# Side-chain changes in a minibinder against acetaldehyde dehydrogenase

The target is acetaldehyde dehydrogenase from Pseudomonadota.

Target sequence: MIERVIATEAACALIERLRQQHGKIFFYQSHGCCEGSVPMCFAEGEMGLNSEDVQLGAIGGVPFYASRGQSDYLQGLQLTIDVVPGDGGTFSLEEGSGQHFVARLRLWTDDEARALQAQQAG

Starting binder sequence: GFSRGERRIIMGAFEVVYLMMPEKDREEFARRFAEIYEKNRGNMDGFLRDLRRIAEEKFDGRKMRSFDKLERKAREKAAALN

Folding the sequences together gives this model.
């Protein structure tokens, strides 16, 4: 099973803390208008999804979305969600906690790309 | 103009509003965002009021409730910059 988005242990720990603090949460990947796309975490109702938005997967049991255009842009890549020290400078739920979510991008290998295509076809 | 802290708040708000915009409205929104940024240099309250007017034109009631939360948070962050 090829997952488009995965998370490190550190990210899963932060996700669990945020879920305990805020209840139902979700992620939305930005378009990367500056230095690259960043994941943002929201509580239910803090951000409104568009009907064309795509769920890329789930991390730590929490759904992870992107716009259709961003999903298409990212289809050649796997996202690994990690955490690093510092403020991200966004409206993400973890702001002020001393750490923030980041996305690390990796190109699929040929084998992975084939597996993903078979998975999506079938 | 806007301080460094104010610019961070403004760009964070841009990202959220931009992502909530339907794809067809995003280019227009980005252009109008730049216009209200320049119009309201150093005036966070004026900037947020103009941003709200743009949101009101484009968002349904559900997204406007999300925008209300974003706006409140932006004003709280701006107040904390002192």
């Amino acid at each position: 099973m090829i997952e488009r988005v995965i998370a490190t242990e550190a990210a899963c720990a932060l996700i669990e803390r945020l879920r305990q603090q805020h209840g139902k949460i979700f992620f939305y990947q930005s378009h990367g208008c500056c230095e690259g796309s960043v994941p943002m975490c929201f509580a239910e109702g803090e951000m409104g999804l568009n009907s064309e938005d795509v769920q890329l997967g789930a991390i730590g049991g929490v759904p992870f979305y992107a716009s259709r255009g961003q999903s298409d842009y990212l289809q050649g890549l796997q996202l690994t969600i990690d955490v690093v020290p510092g403020d991200g400078g966004t409206f993400s739920l973890e702001e002020g906690s001393g750490q923030h979510f980041v996305a690390r991008l990796r190109l699929w290998t040929d084998d992975e790309a084939r597996a993903l295509q078979a998975q999506q076809a079938g | 103009g806007f301080s460094r802290g104010e610019r961070r708040i403004i760009m964070g708000a841009f990202e959220v509003v931009y992502l909530m915009m339907p794809e067809k409205d995003r280019e227009e929104f980005a252009r109008r965002f730049a216009e209200i940024y320049e119009k309201n240099r150093g005036n966070m309250d004026g900037f947020l009021r103009d941003l709200r007017r743009i949101a009101e034109e484009k968002f349904d009631g559900r997204k406007m409730r999300s925008f209300d939360k974003l706006e409140r948070k932006a004003r709280e962050k701006a107040a904390a910059l002192n």

All structures and binding outcomes here are computed predictions, not laboratory measurements.

1. A13M replaces an alanine in the binder's first helix that only grazes target Phe91. The modelled interaction gets stronger, and this design becomes the incumbent, the best so far and the basis for further changes. Met13 packs against Phe91, probably because its longer nonpolar side chain reaches the ring more fully. Binder Lys77 also gains contacts with target Thr90 and Glu95.

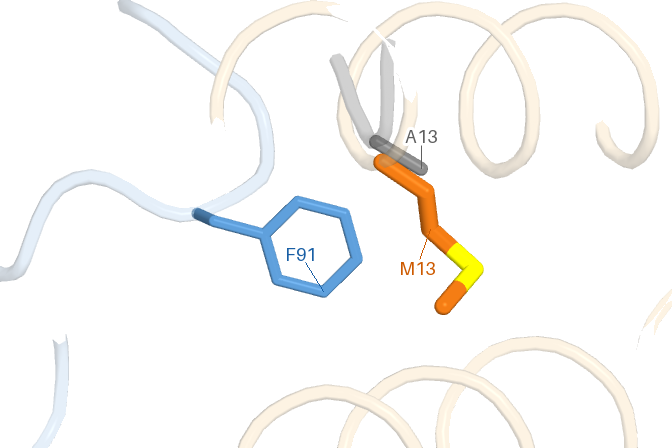
A13M beside target Phe91, with the old side chain gray, the new one orange and the target blue. Throughout, dashed lines are the polar contacts of just the one model drawn; some don't hold up in repeat predictions, and the text doesn't count them.

2. L19R changes a first-helix leucine that rests against target Tyr28, Ser30 and His31 and hydrogen-bonds through its backbone to target Asn50. The calculation strongly disfavors it, so Leu19 stays. No reliable pose emerges, but a long, charged side chain plausibly suits this partly aromatic site poorly.

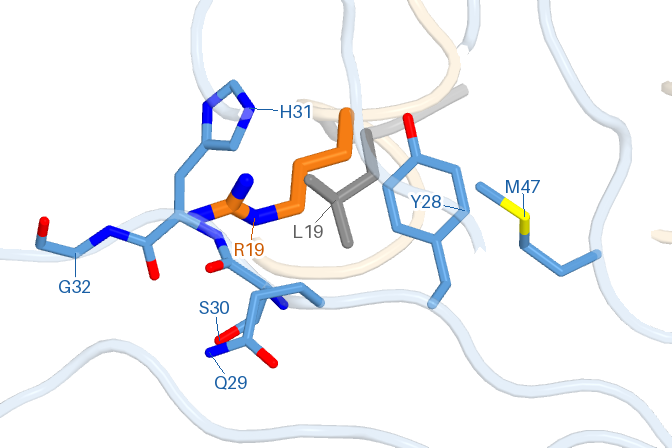
L19R laid onto the incumbent's pose, near target Tyr28, Ser30 and His31.

3. V16L/K69D/A74G alters first-helix Val16 and fourth-helix Lys69 and Ala74, which touch target Phe42, Glu46 and Phe91, respectively. The design underperforms badly in silico and is dropped. The binder sits differently: Leu16 meets target Met40 and Phe91, Asp69 lies near target Glu95, and Gly74 has no stable partner. Altered packing, charge repulsion and a more flexible helix could each contribute.

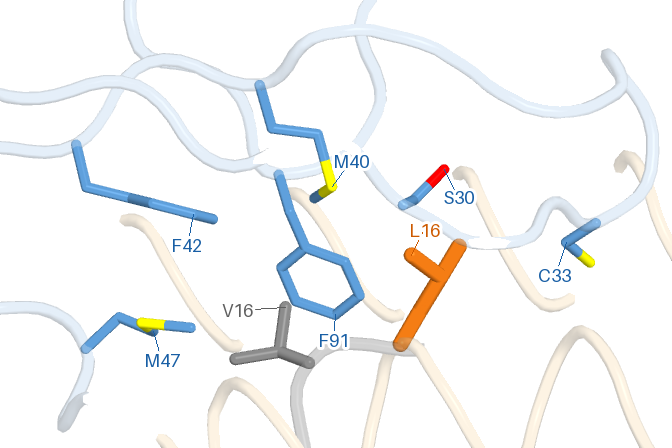
V16L with target Met40, Phe42, Met47 and Phe91.

4. R8N/E15S/M20G changes the first helix. Arg8 hydrogen-bonds to target Gly88 and Thr90, Glu15 hydrogen-bonds to target Ser30 and touches Met40, and Met20 lies against target Met47 and Gly48. The modelled interaction gets much weaker, and the incumbent stands. The binder cannot be placed with confidence. Shortening all three side chains probably removes useful contacts, though their effects cannot be separated.

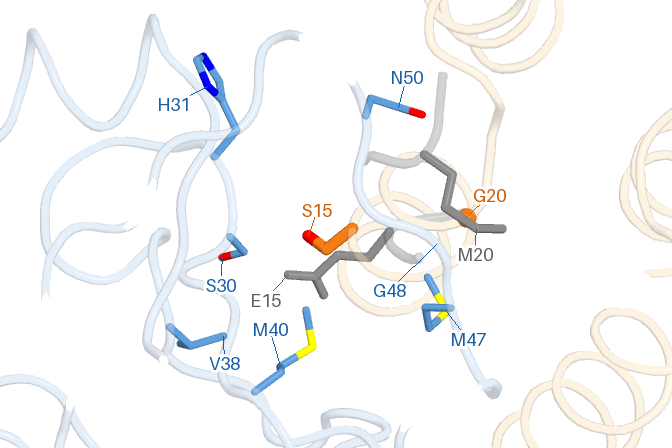
E15S and M20G with target Ser30, Met40, Met47 and Gly48.

5. I9V trims a first-helix isoleucine that just brushes target Thr90 and Phe91. The predicted interaction is essentially unchanged, and Ile9 is retained. Valine makes the same glancing contacts, suggesting that the extra carbon matters little here.

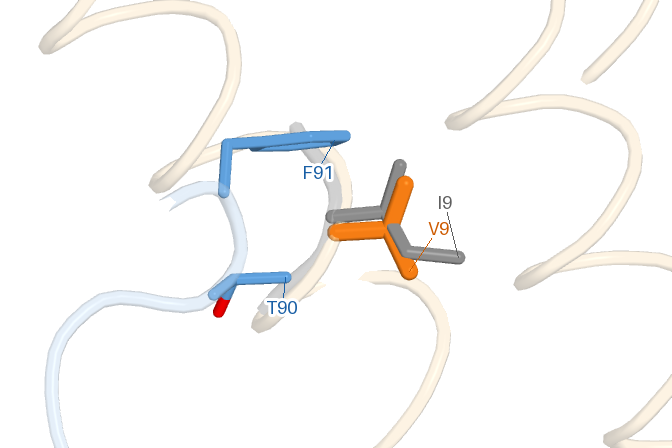
I9V beside target Thr90 and Phe91.

6. E15V/L19A/M21E replaces Glu15, which contacts target Ser30 and Met40, and Leu19, which contacts target Tyr28, Ser30, His31 and Asn50. It also replaces Met21, a loop residue whose backbone bonds to target Asn50. The calculation favors this design, making it the incumbent. Val15 still touches Met40, Ala19 still touches Tyr28, and both backbone bonds to Asn50 persist. Binder Glu23 adds a backbone bond to target Glu52, while Lys69 leaves target Glu46 and Lys77 loses its hydrogen bond to target Thr90. The smaller Ala19 may let the helix end settle better, but no single change can take the credit.

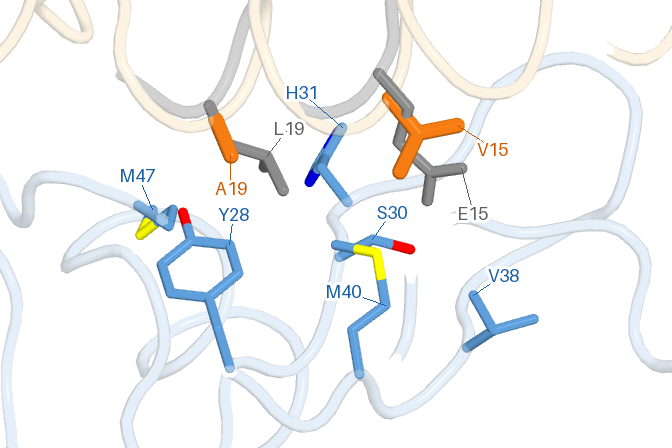
L19A and E15V with target Tyr28, Ser30, His31 and Met40.

7. A19Y/E21N/K73E changes Ala19, which touches target Tyr28, and Glu21, which like Ala19 makes a backbone bond to target Asn50. Lys73, in the fourth helix, forms a salt bridge with target Glu46 and leans on Phe91. The design is heavily disfavored by the calculation and set aside. With no dependable pose, crowding by Tyr19 and repulsion between Glu73 and target Glu46 are only possibilities.

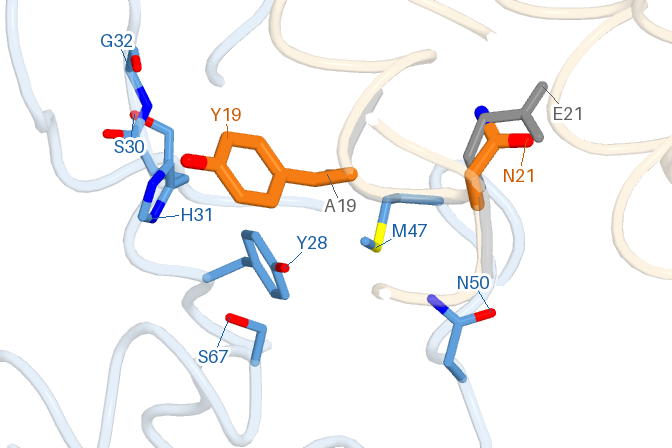
A19Y and E21N laid onto the incumbent's pose, near target Tyr28, His31 and Asn50.

8. M20H puts histidine at the end of the first helix, where methionine nestles against target Met47 and Gly48. The modelled interaction weakens sharply, so Met20 stays. The pose is uncertain; a rigid, polar ring probably cannot follow this loop as a flexible, nonpolar chain does.

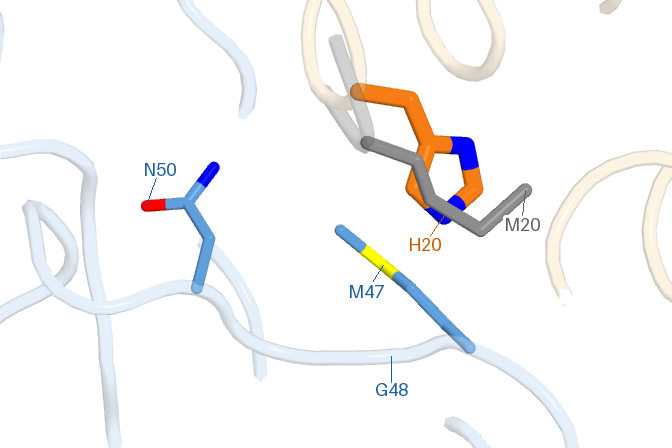
M20H with target Met47, Gly48 and Asn50.

9. M20E swaps the same methionine, lying on target Met47 and Gly48, for glutamate. In silico it underperforms the incumbent by a wide margin and is discarded. Glu20 only skims the target loop, and the binder shifts, gaining contacts with target Glu35 and Gly89 but losing the bonds from Ala19 and Lys63 to target Asn50. As with histidine, the likely problem is lost nonpolar packing.

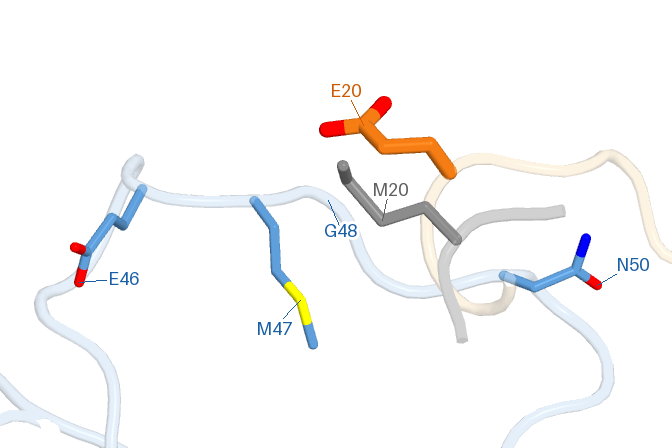
M20E with target Glu46, Met47, Gly48 and Asn50.

10. Y18T/L70W/A74V changes first-helix Tyr18, which rests on target His31, and fourth-helix Leu70 and Ala74, which both touch target Phe91. The calculation strongly disfavors the combination, and it is not kept. Thr18 has no lasting contact, while Trp70 and Val74 still meet Phe91 and Trp70 also reaches target Glu46. The pose shifts, and despite some new contacts, Met13 loses Phe91 and Ala19 loses target Tyr28 and Asn50. Added bulk around Phe91 may displace the binder, though losing Tyr18 could also matter.

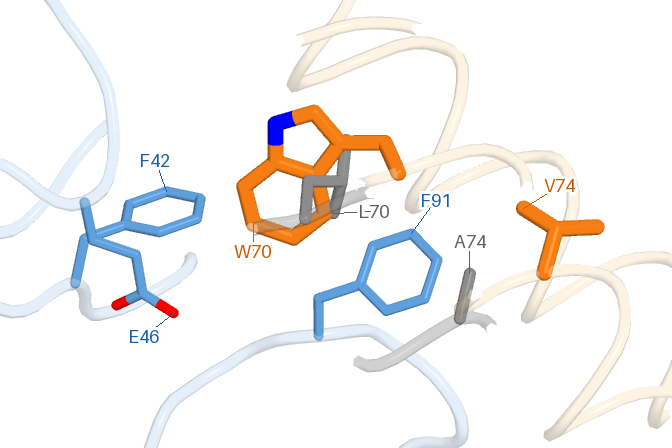
L70W and A74V with target Phe42, Glu46 and Phe91.

11. V15E restores the starting glutamate where valine packs against target Met40. This design outperforms the incumbent in silico and replaces it. Glu15 only lightly contacts target Ser30 and Met40, so its own contacts do not explain the gain. The benefit may be indirect, since Arg8 adds packing and a backbone bond with target Thr90, and Val16 reaches target Met47. Design 6 therefore probably owes its advantage to L19A, M21E or both.

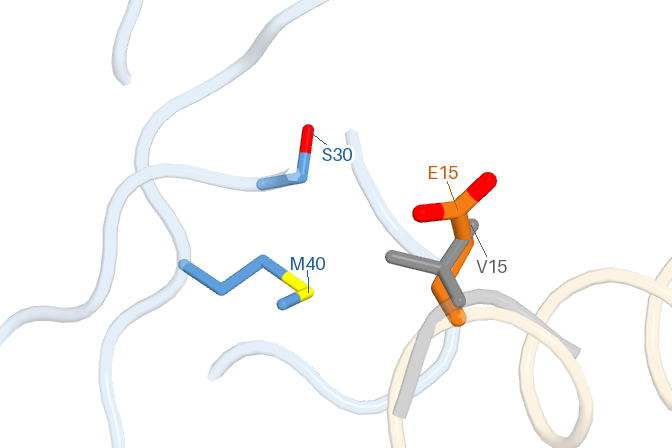
V15E beside target Ser30 and Met40.

12. P22L replaces a binder loop proline in faint contact with target Asn50 and Glu52. The modelled interaction gets weaker, and Pro22 remains. Leu22 packs against Asn50, but distant Arg8 trades contacts with target Gly88 and Thr90 for a salt bridge to target Asp87. Proline's rigidity may help hold the first helix in position.

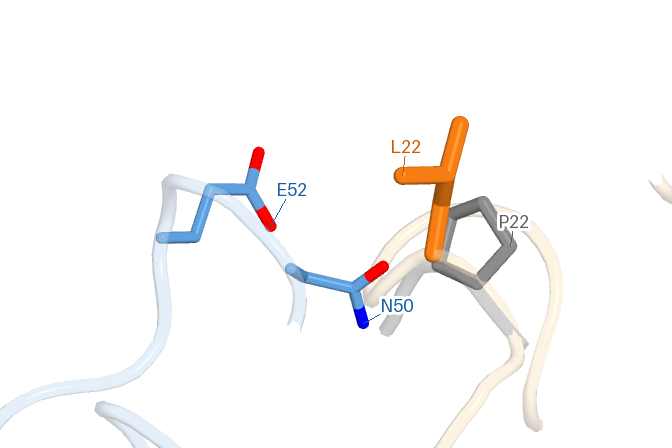
P22L beside target Asn50 and Glu52.

13. S66Y changes a fourth-helix serine that hydrogen-bonds to the backbone of target Gly45 and touches Met47. It is strongly disfavored by the calculation, so Ser66 stays. Tyr66 contacts target Phe42, Glu46 and Met47, and binder Lys69 pairs with Glu46. However, the Gly45 bond disappears, along with some Arg8 contacts to target Gly88 and Thr90. The extra packing apparently cannot replace a small, well-placed hydroxyl.

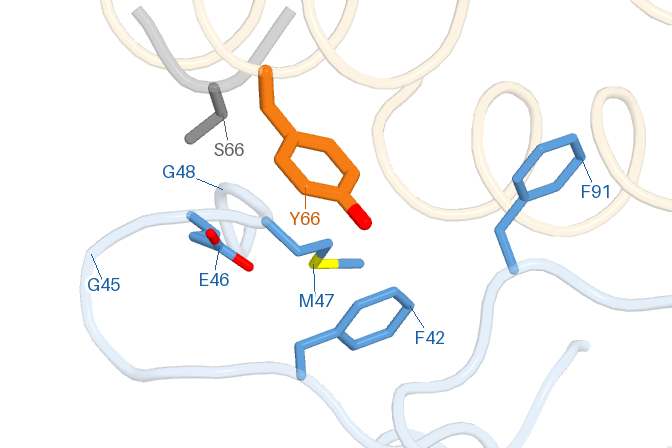
S66Y with target Phe42, Gly45, Glu46 and Met47.

14. A19V enlarges the alanine that touches target Tyr28 and bonds through its backbone to target Asn50. The design underperforms in silico and is dropped. Val19 keeps both contacts and adds target Met47, but Val16 loses Met47 and binder Arg26 loses its hydrogen bond to Tyr28. Branching next to the backbone may disturb these neighbors.

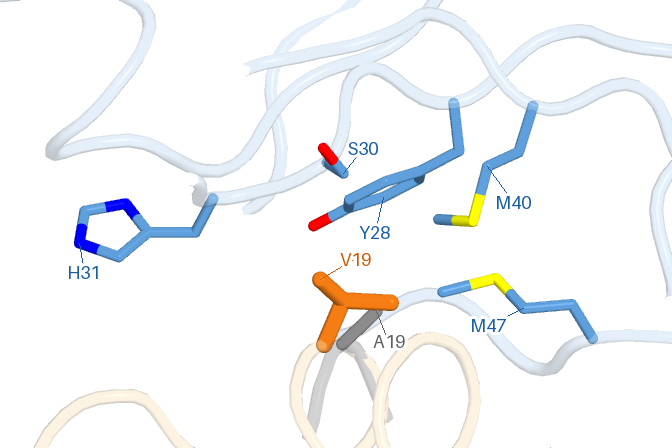
A19V with target Tyr28, Met40 and Met47.

15. M20A/K63H/K77L changes Met20, which lies on target Met47 and Gly48, and two fourth-helix lysines. Lys63 touches target Gly48 and bonds to Asn50, while Lys77 engages target Thr90, Phe91 and Glu95. The modelled interaction becomes far weaker, leaving the incumbent in place. No trustworthy pose is available. Earlier results make the loss of Met20 a suspect, but either lysine may matter too.

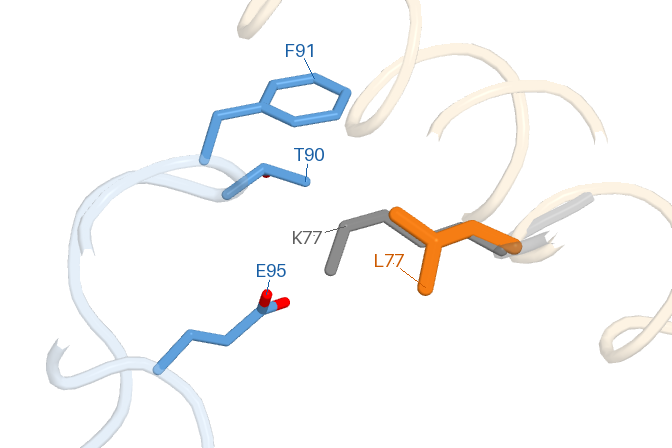
K77L laid onto the incumbent's pose, near target Thr90, Phe91 and Glu95.

16. K77H alone replaces the lysine that packs against target Thr90 and Phe91, bonds to the Thr90 backbone and forms a salt bridge with target Glu95. The calculation disfavors it, and Lys77 is kept. His77 preserves the packing but neither polar link, probably because it is shorter and mostly uncharged. Binder Arg8 also loses its bridge to Glu95.

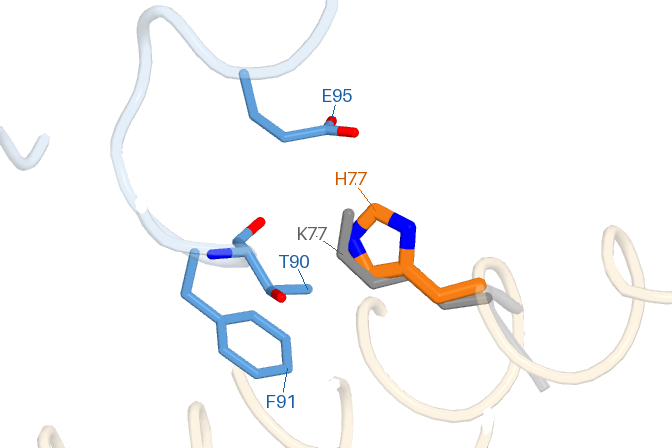
K77H with target Thr90, Phe91 and Glu95.

17. E15T replaces the glutamate that brushes target Ser30 and Met40. The modelled interaction weakens, so Glu15 stays. Thr15 packs against Met40, while Arg8 loses contacts with target Gly88 and Thr90. Valine behaves similarly here, suggesting that a short, branched residue seats the helix less well.

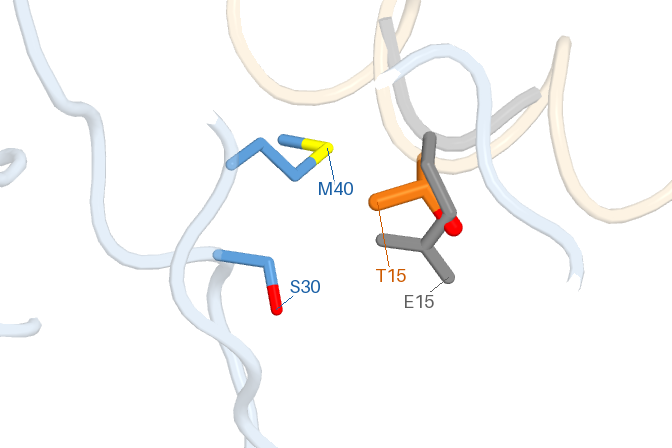
E15T beside target Ser30 and Met40.

18. A19T puts threonine where alanine contacts target Tyr28 and Asn50. This design greatly underperforms in silico, and the incumbent holds. Like valine, Thr19 keeps those contacts and adds target Met47, while Val16 loses Met47 and Arg26 loses its bond to Tyr28. Arg8 also stops packing against target Thr90. The larger penalty may reflect a partly buried hydroxyl on top of the branching.

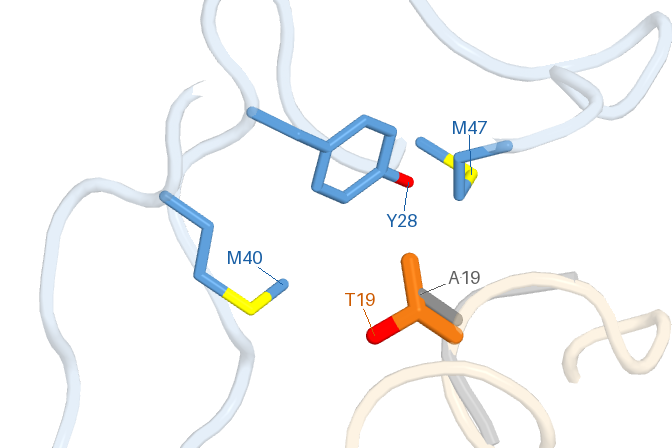
A19T with target Tyr28, Met40 and Met47.

The best overall is design 11, which differs from the start by A13M/L19A/M21E and is strongly favored over it by the calculation.

Final binder sequence: GFSRGERRIIMGMFEVVYAMEPEKDREEFARRFAEIYEKNRGNMDGFLRDLRRIAEEKFDGRKMRSFDKLERKAREKAAALN

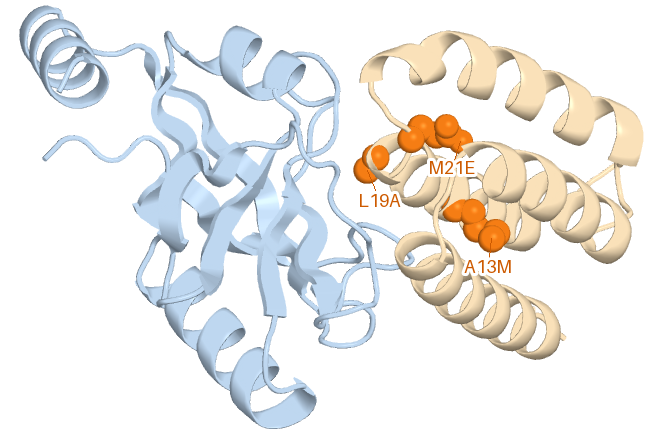
The final complex, with the target pale blue, the binder pale orange and the side chains that differ from the start as orange spheres.

Against this target, the predictions favor an interface carried mainly by the binder's first and fourth helices. Target Phe91 is surrounded by binder Met13, Val16, Leu70 and Ala74 and the carbon chains of Lys73 and Lys77, with methionine preferred to alanine at position 13. Binder position 20 appears to need a flexible, nonpolar side chain against target Met47 and Gly48. At position 19, beside target Tyr28, the best design has a small alanine, although leucine is accommodated.

Around this packing, the predictions favor long, positive binder side chains: Arg8 and Lys77 for target Thr90 and Glu95, Lys73 for target Glu46, and Lys63 for target Asn50. Of these, only Lys77 is tested alone. They also favor a small Ser66 bonding to target Gly45, glutamate at binder position 15, and a rigid Pro22 beside the backbone bonds to target Asn50 and Glu52.

The calculations argue against polar or charged residues at binder positions 19 and 20, branching next to the backbone at 15 and 19, and a bulky ring at 66. Several disfavored changes add local packing while contacts elsewhere disappear, so each change is best judged across the whole modelled interface.